The target is a PqqD family protein from unclassified Candidatus Tectomicrobia.

Target sequence: MSDPDREKPRTRGEVLCREVDDGFILYDPLTEKVHSLNSSAAYVWDCLDGRLSLAEIAESMQAFPGAGGRDLLRDVLDAVEGFRREGLLLPPDGEAAQRPG

Starting antibody Fv, numbered sequentially along each chain: VH: EVQLVESGAEVKKPGASVKVSCKASGYTFTSSYIHWVRQAPGQRLEWMGWIHVRFGITKYSQKFQDRVTITRDTSASTAYMELSSLRSEDTAIYYCARDRPVDDDDDDNNNHFTIDYWGQGTLVTVSS VL: QSALTQPASVSGSPGQSITISCTGTSSDIGYYNDVSWFQQHPGKAPKLMLYDVSKRPSGVSSRFSGSKSGNTASLTISGLQAEDEADYYCSSSALGLRLVFGGGTKLTVL

Modelled complex:
Amino acid sequence: MSDPDREKPRTRGEVLCREVDDGFILYDPLTEKVHSLNSSAAYVWDCLDGRLSLAEIAESMQAFPGAGGRDLLRDVLDAVEGFRREGLLLPPDGEAAQRPG
Amino acid sequence: EVQLVESGAEVKKPGASVKVSCKASGYTFTSSYIHWVRQAPGQRLEWMGWIHVRFGITKYSQKFQDRVTITRDTSASTAYMELSSLRSEDTAIYYCARDRPVDDDDDDNNNHFTIDYWGQGTLVTVSS
Amino acid sequence: QSALTQPASVSGSPGQSITISCTGTSSDIGYYNDVSWFQQHPGKAPKLMLYDVSKRPSGVSSRFSGSKSGNTASLTISGLQAEDEADYYCSSSALGLRLVFGGGTKLTVL
Repeated sequence: MSDPDREKPRTRGEVLCREVDDGFILYDPLTEKVHSLNSSAAYVWDCLDGRLSLAEIAESMQAFPGAGGRDLLRDVLDAVEGFRREGLLLPPDGEAAQRPG
Repeated sequence: EVQLVESGAEVKKPGASVKVSCKASGYTFTSSYIHWVRQAPGQRLEWMGWIHVRFGITKYSQKFQDRVTITRDTSASTAYMELSSLRSEDTAIYYCARDRPVDDDDDDNNNHFTIDYWGQGTLVTVSS
Repeated sequence: QSALTQPASVSGSPGQSITISCTGTSSDIGYYNDVSWFQQHPGKAPKLMLYDVSKRPSGVSSRFSGSKSGNTASLTISGLQAEDEADYYCSSSALGLRLVFGGGTKLTVL
């Protein structure tokens, strides 16, 4: 389990993010997959630039509609785990990128 | 060149609200945060809050959170700060300021916010 | 009070060096490594002089340098010139996604 106060994941730069009618998509040219994101997952994606920790991303999400009463940190961790499982994030420093599947 | 141009000076009575605009140019407006910072005459700089421009997510200073609203219009490349329930102590110059966008080559530090460009400032005077 | 403590004033003669300190709590200045310094002349907006503790933006003289040790950052101006007379503010990212400023230092060049 990652340390949400310290881990600052970064997205792979070649993954394209596009806003669509009722959400966002990511296109990964390496895997040729399209991933659908709702607005909160797209916000998490946009924040994964190596600047913010996962806990800090969750803290900033307090301003989202419907955030009250939710475990926002768990939501961020789940989103990031999904991104990592799909190979959308850069590896931690010192590891080569891996092709998913 | 990066520019932030703020709206003109305002004179308000106690209890009123003020909304200051900040028009950005010379860069991709949605690529960064905008901060609002005020400075009362002869006083220190005081951070009021920021907005994540692309998604409109805000963080406010605890001191101002009950009275400040920061918004933006991405189609107009303009950020706004509204301060309500004005008091004489709110007389100050209000600055908008750009947070430096993340660069590919220097984003591996424990670095969060760096203001690199400031608006010219908007004087808001609150008097009875 | 300001979250970061700076001396209220410093002075120096032309050609000398001076140092301005900026100190805060671990949560206000000690967790991140992104202290900035701003110069503000009367009636003007602040100008970024240093960021990330010691980096200079394009166009800023190499006479301006910075360092940080623990919860204290320092701005050093060497070769003082009359135009350096201004107010100087430090800032830092603080825990909780905040930005904090020092109380400012008035530099007088005598």

Every structure and binding effect here is computed, not measured.

We begin with heavy I57V + light L95R. Heavy Ile57, in CDR-H2, rests against target Tyr43, Ala63 and Phe64, while light Leu95, in CDR-L3, has no stable contact. With these mutations, predicted binding appears enhanced, and both are kept. Heavy Val57 trades target Ala63 for Ser60, and light Arg95 finds no steady partner. A smaller side chain may seat CDR-H2 better, but neither mutation can be credited alone.

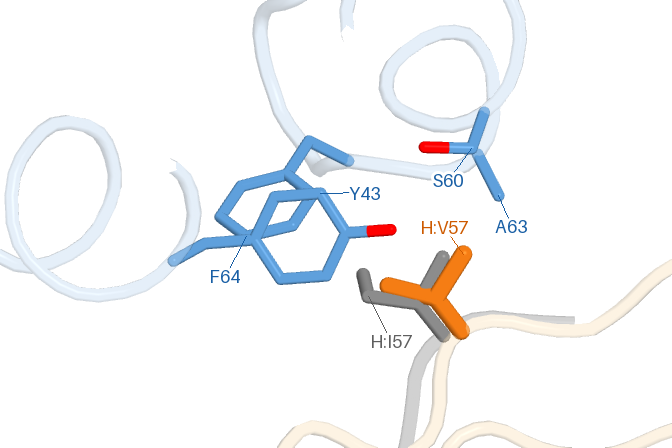
Heavy I57V, old side chain gray and new orange, with target Tyr43, Ser60, Ala63 and Phe64 in blue. Each close-up shows one of several predicted models, with close polar atoms joined by dashes; the text goes by what most predictions agree on, which may be fewer bonds.

Next comes heavy F55L + light Y32F. Heavy Phe55, in CDR-H2, lies against target Phe24, Ala42, Tyr43 and Asp46; light Tyr32, in CDR-L1, hydrogen-bonds to target Glu56. Should the binder carry both, its predicted affinity will fall sharply. No reliable pose emerges, so we can only suspect the loss of the heavy-chain ring, the light-chain hydroxyl, or both.

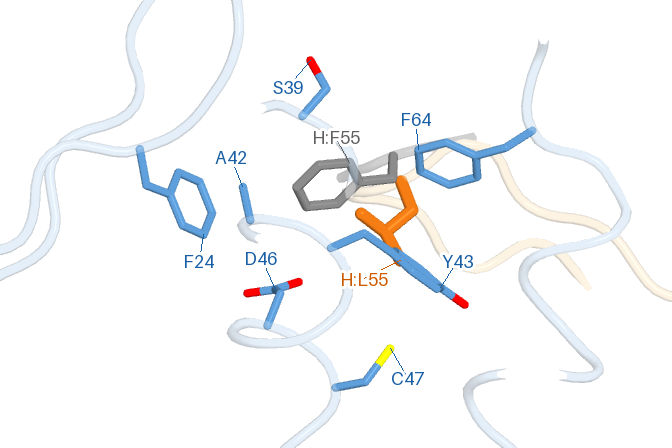
Heavy F55L overlaid on the earlier pose, with target Phe24, Ala42, Tyr43, Asp46 and their neighbours.

Now take heavy H52K in CDR-H2, where histidine touches target Tyr43 and hydrogen-bonds to Asp46. The variant is predicted to bind more strongly than the best design so far, and is carried forward. Lysine forms a salt bridge with target Asp46 and a hydrogen bond to its backbone. A full positive charge probably suits this acidic spot.

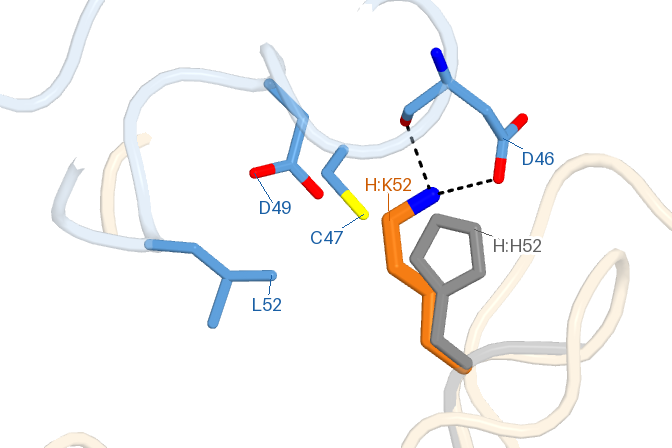
Heavy H52K with target Asp46, Cys47, Asp49 and Leu52.

Heavy F55S removes the ring that meets target Phe24, Ala42, Tyr43 and Asp46. This seems to hurt predicted binding badly. Serine retains only target Tyr43, and the heavy Lys52 salt bridge moves from target Asp46 to Asp49. A small polar group presumably leaves this largely hydrophobic patch uncovered.

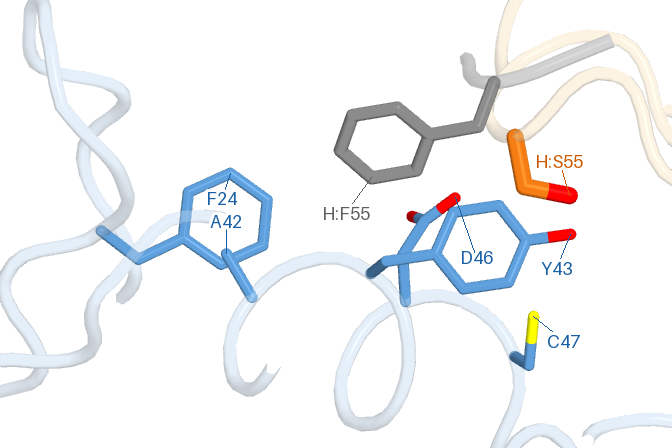
Heavy F55S with target Phe24, Ala42, Tyr43, Asp46 and Cys47.

In CDR-H3, heavy D99N neutralizes an aspartate that pairs with target Arg51. In its presence, modelled binding appears unaffected, and the aspartate stays. Asparagine only grazes target Arg51, but heavy Val57 and Val102 gain contact with target Phe64 and Asp49, respectively, which may offset the lost salt bridge.

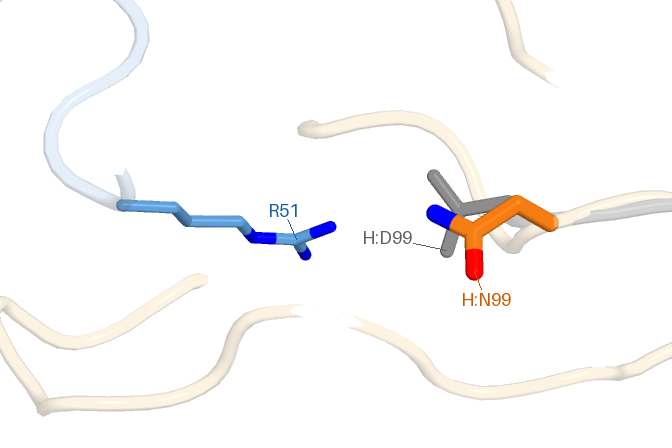
Heavy D99N with target Arg51.

Heavy Y33Q alters a CDR-H1 tyrosine that hydrogen-bonds to target Asp49 and leans on Arg51. Should the binder carry it, affinity is expected to drop steeply. Glutamine holds neither contact, and the pose shifts. The tyrosine's rigid reach probably helps position the antibody.

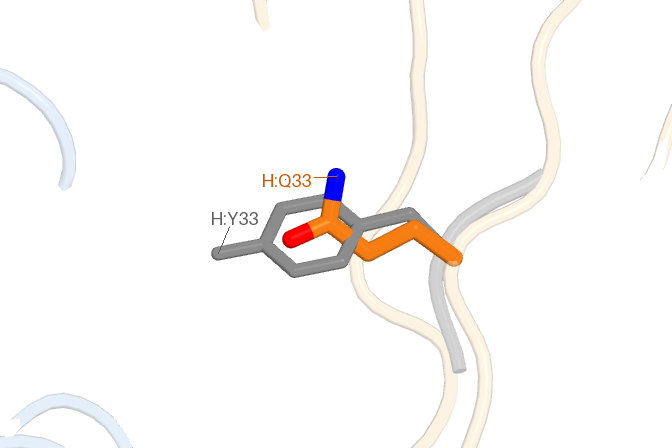
Heavy Y33Q, with no target residue near enough to draw.

The next step is heavy Y33Q + heavy R54S. The tyrosine contacts target Asp49 and Arg51, while heavy Arg54, in CDR-H2, forms salt bridges with target Glu19 and Asp46 and rests on Phe24. This variant is computed to bind far less strongly than the best design so far. Glutamine again has no steady partner, serine offers only a hydrogen bond to target Asp46, and the pose moves. Since heavy Y33Q is already costly alone, the arginine's share is unclear.

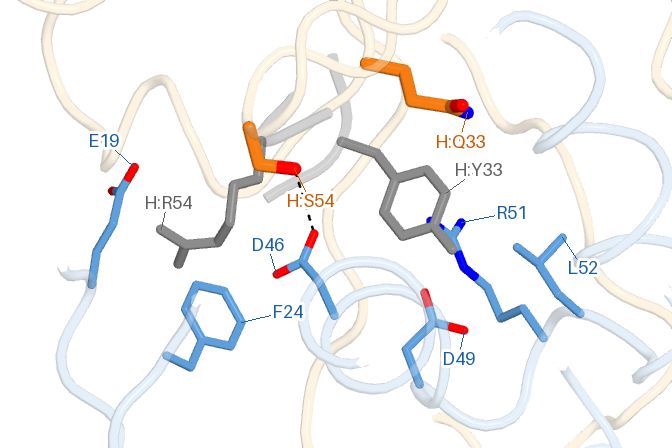
Heavy Y33Q + heavy R54S with target Glu19, Phe24, Asp46, Asp49, Arg51 and Leu52.

Light L97W enlarges a CDR-L3 leucine that currently touches target Arg51. In the prediction, it seems to hurt binding greatly. Tryptophan keeps that contact and adds target Leu52, so the contacts do not explain the result. Touching more of the target is no guarantee of a better fit.

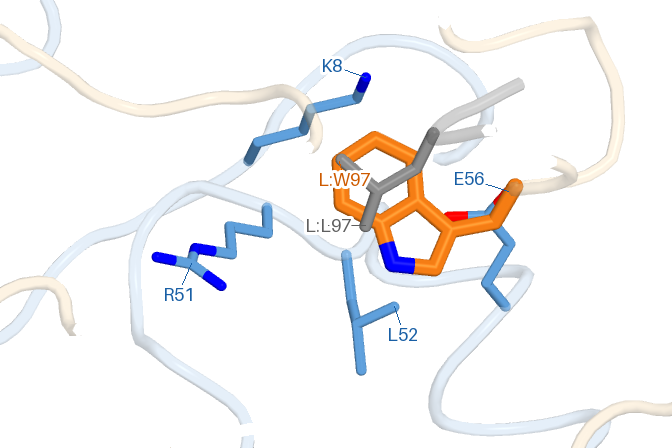
Light L97W with target Lys8, Arg51, Leu52 and Glu56.

Consider heavy W50L + heavy N110L. Heavy Trp50, in CDR-H2, just brushes target Leu52, and heavy Asn110, in CDR-H3, makes a backbone hydrogen bond to target Arg51. With this pair, predicted binding appears much diminished. Heavy Leu50 has no lasting contact, heavy Leu110 meets target Arg10, and in the shifted pose heavy His112 also loses its backbone bond to target Arg51. A looser hold on that arginine may matter, though we cannot separate the mutations.

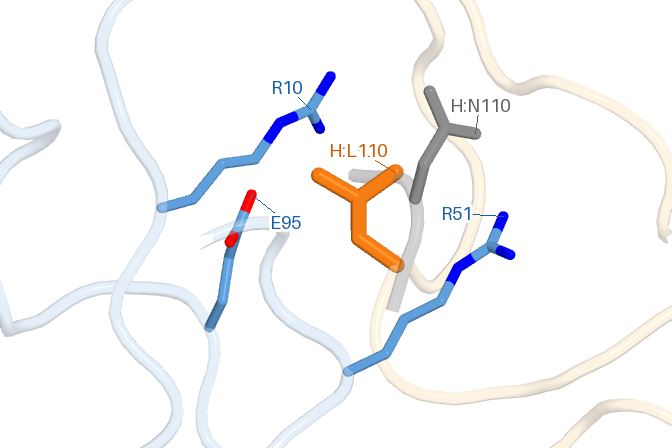
Heavy N110L with target Arg10, Arg51 and Glu95.

Heavy H112D replaces the CDR-H3 histidine whose backbone bonds to target Arg51. Should the binder carry it, its computed affinity will fall. Aspartate instead forms a salt bridge with target Lys8, and the pose changes. The new charge pair may draw the loop out of a better position.

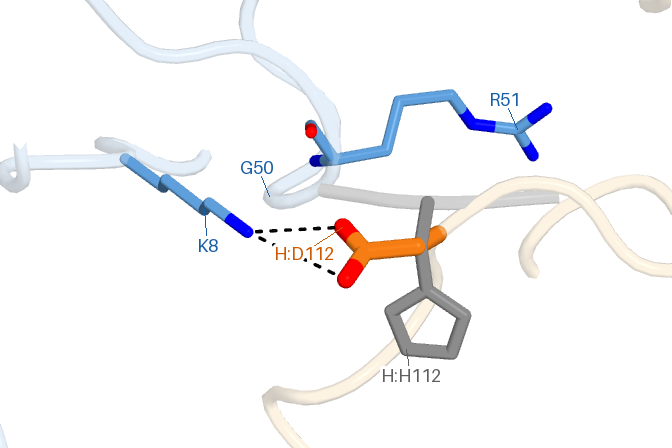
Heavy H112D with target Lys8, Gly50 and Arg51.

Heavy K52N + light L97Y changes the lysine paired with target Asp46 and the leucine beside target Arg51. The variant is predicted to bind much more weakly than the best design so far. Its pose is too uncertain to read. Lost charge on the heavy chain and added bulk on the light chain are both plausible causes.

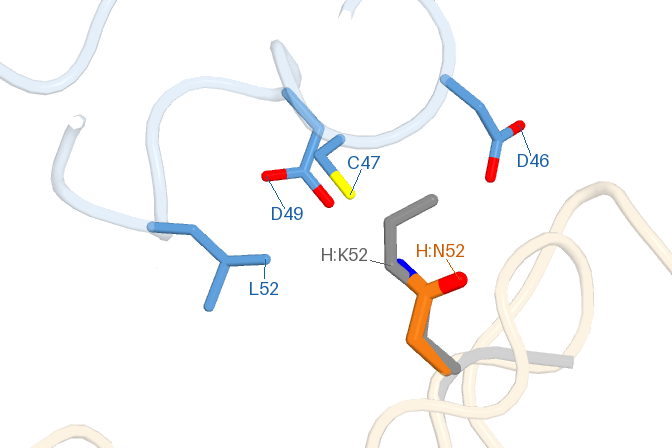
Heavy K52N overlaid on the earlier pose, with target Asp46, Cys47, Asp49 and Leu52.

Heavy Y33H puts a different ring in place of the tyrosine contacting target Asp49 and Arg51. This seems to hurt modelled binding. Histidine makes no stable contact, and the pose shifts. Like glutamine, it is probably too short to stand in for tyrosine, although its penalty is smaller.

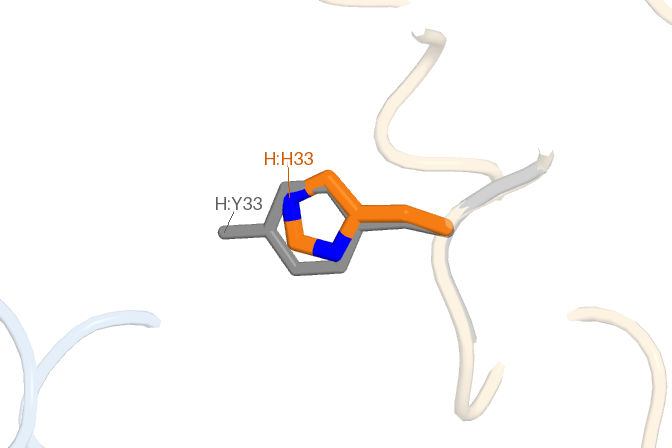
Heavy Y33H, with no target residue near enough to draw.

Heavy K52M swaps the lysine that engages the side chain and backbone of target Asp46 for an uncharged residue of similar size. In its presence, predicted binding appears greatly diminished. There is no trustworthy pose to inspect, but this single mutation suggests that the position needs lysine's charged, hydrogen-bonding tip as well as its length.

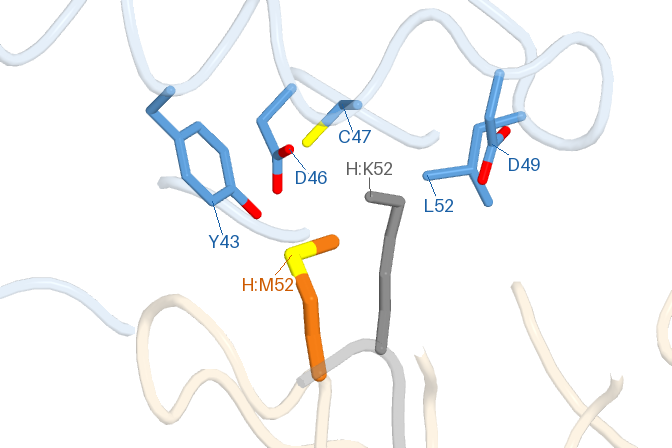
Heavy K52M with target Tyr43, Asp46, Cys47, Asp49 and Leu52.

Now consider heavy F55I + heavy N111S. The phenylalanine covers target Phe24, Ala42, Tyr43 and Asp46, and the CDR-H3 asparagine skims target Gly50 and Arg51. Should the binder carry both, its expected affinity will fall a long way. Isoleucine touches only target Asp46 and Cys47, serine hydrogen-bonds to the backbone of target Gly50, and heavy Lys52 turns from target Asp46 to Asp49. Lost ring packing is a likely contributor, though this step does not isolate it.

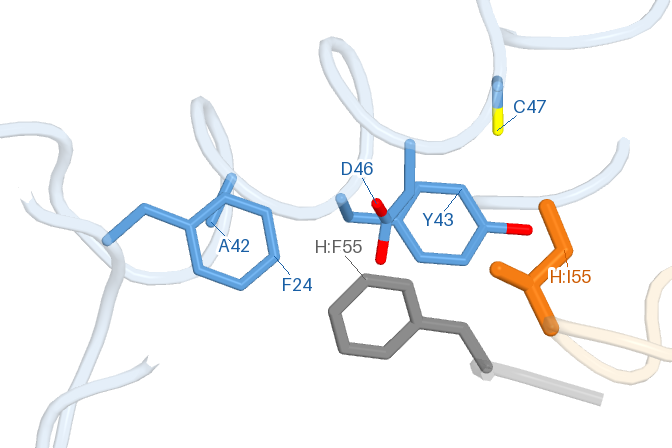
Heavy F55I with target Phe24, Ala42, Tyr43, Asp46 and Cys47.

Heavy F55L now comes alone, replacing the same ring over target Phe24, Ala42, Tyr43 and Asp46. The variant is modelled as binding far less strongly than the best design so far. Leucine keeps target Phe24 and Asp46 but misses Ala42 and Tyr43. Hydrophobicity apparently is not enough without a broad, flat ring to span the patch.

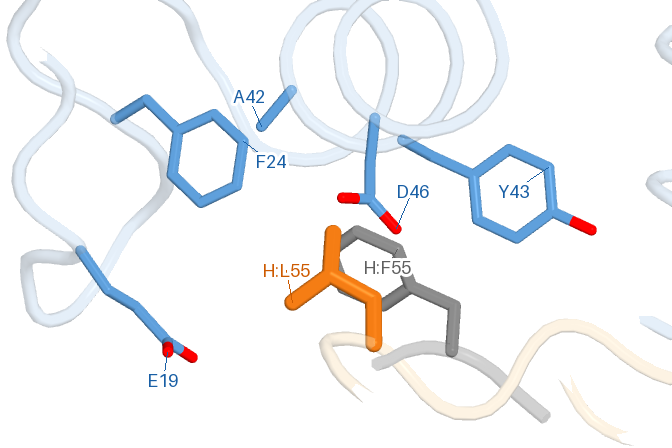
Heavy F55L with target Glu19, Phe24, Ala42, Tyr43 and Asp46.

Heavy H112P returns to the histidine with a backbone hydrogen bond to target Arg51. It seems to help predicted binding, and is kept. Proline preserves that bond and settles against target Leu52, while heavy Val102 gains contact with target Asp49 and heavy Asn110 gains a backbone bond to target Lys8. Unlike aspartate, proline may stiffen CDR-H3 in a shape that fits this target loop.

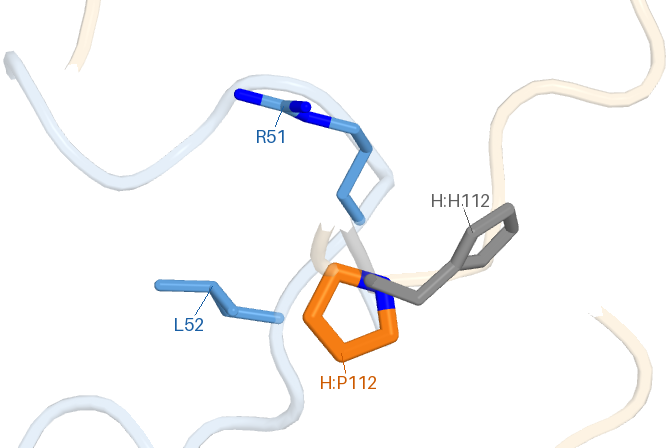
Heavy H112P with target Arg51 and Leu52.

The best design overall carries heavy H52K + heavy I57V + heavy H112P + light L95R. It is predicted to bind far better than the start, with a confidently modelled interface.

Final sequence: VH: EVQLVESGAEVKKPGASVKVSCKASGYTFTSSYIHWVRQAPGQRLEWMGWIKVRFGVTKYSQKFQDRVTITRDTSASTAYMELSSLRSEDTAIYYCARDRPVDDDDDDNNNPFTIDYWGQGTLVTVSS VL: QSALTQPASVSGSPGQSITISCTGTSSDIGYYNDVSWFQQHPGKAPKLMLYDVSKRPSGVSSRFSGSKSGNTASLTISGLQAEDEADYYCSSSARGLRLVFGGGTKLTVL

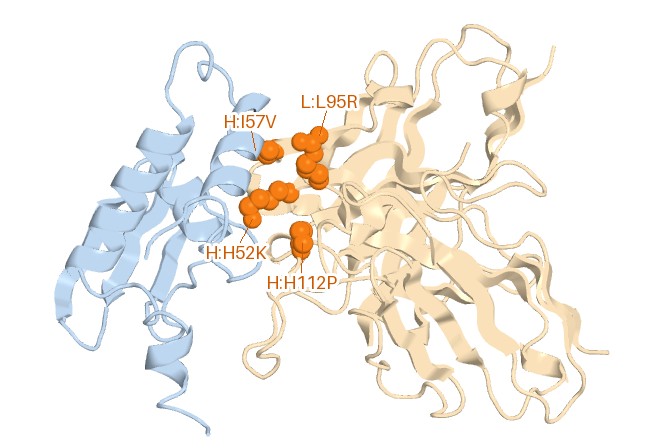
The final complex, target pale blue and binder pale orange, with side chains that differ from the start as orange spheres.

What does this target want? In CDR-H2, the predictions favor phenylalanine at heavy 55 over target Phe24, Ala42 and Tyr43, and a positive lysine at heavy 52 against target Asp46. Heavy Arg54 pairs with target Glu19 and Asp46, and heavy Val57 supplies compact hydrophobic packing, though neither is tested alone. At the target loop from Asp49 to Leu52, they favor tyrosine at heavy 33, proline at heavy 112 and backbone hydrogen bonding to target Arg51, while the charge at heavy 99 looks dispensable.

The predictions argue against small or aliphatic residues at heavy 55, an uncharged residue at heavy 52, shorter side chains at heavy 33, aspartate at heavy 112 and a bulky aromatic at light 97.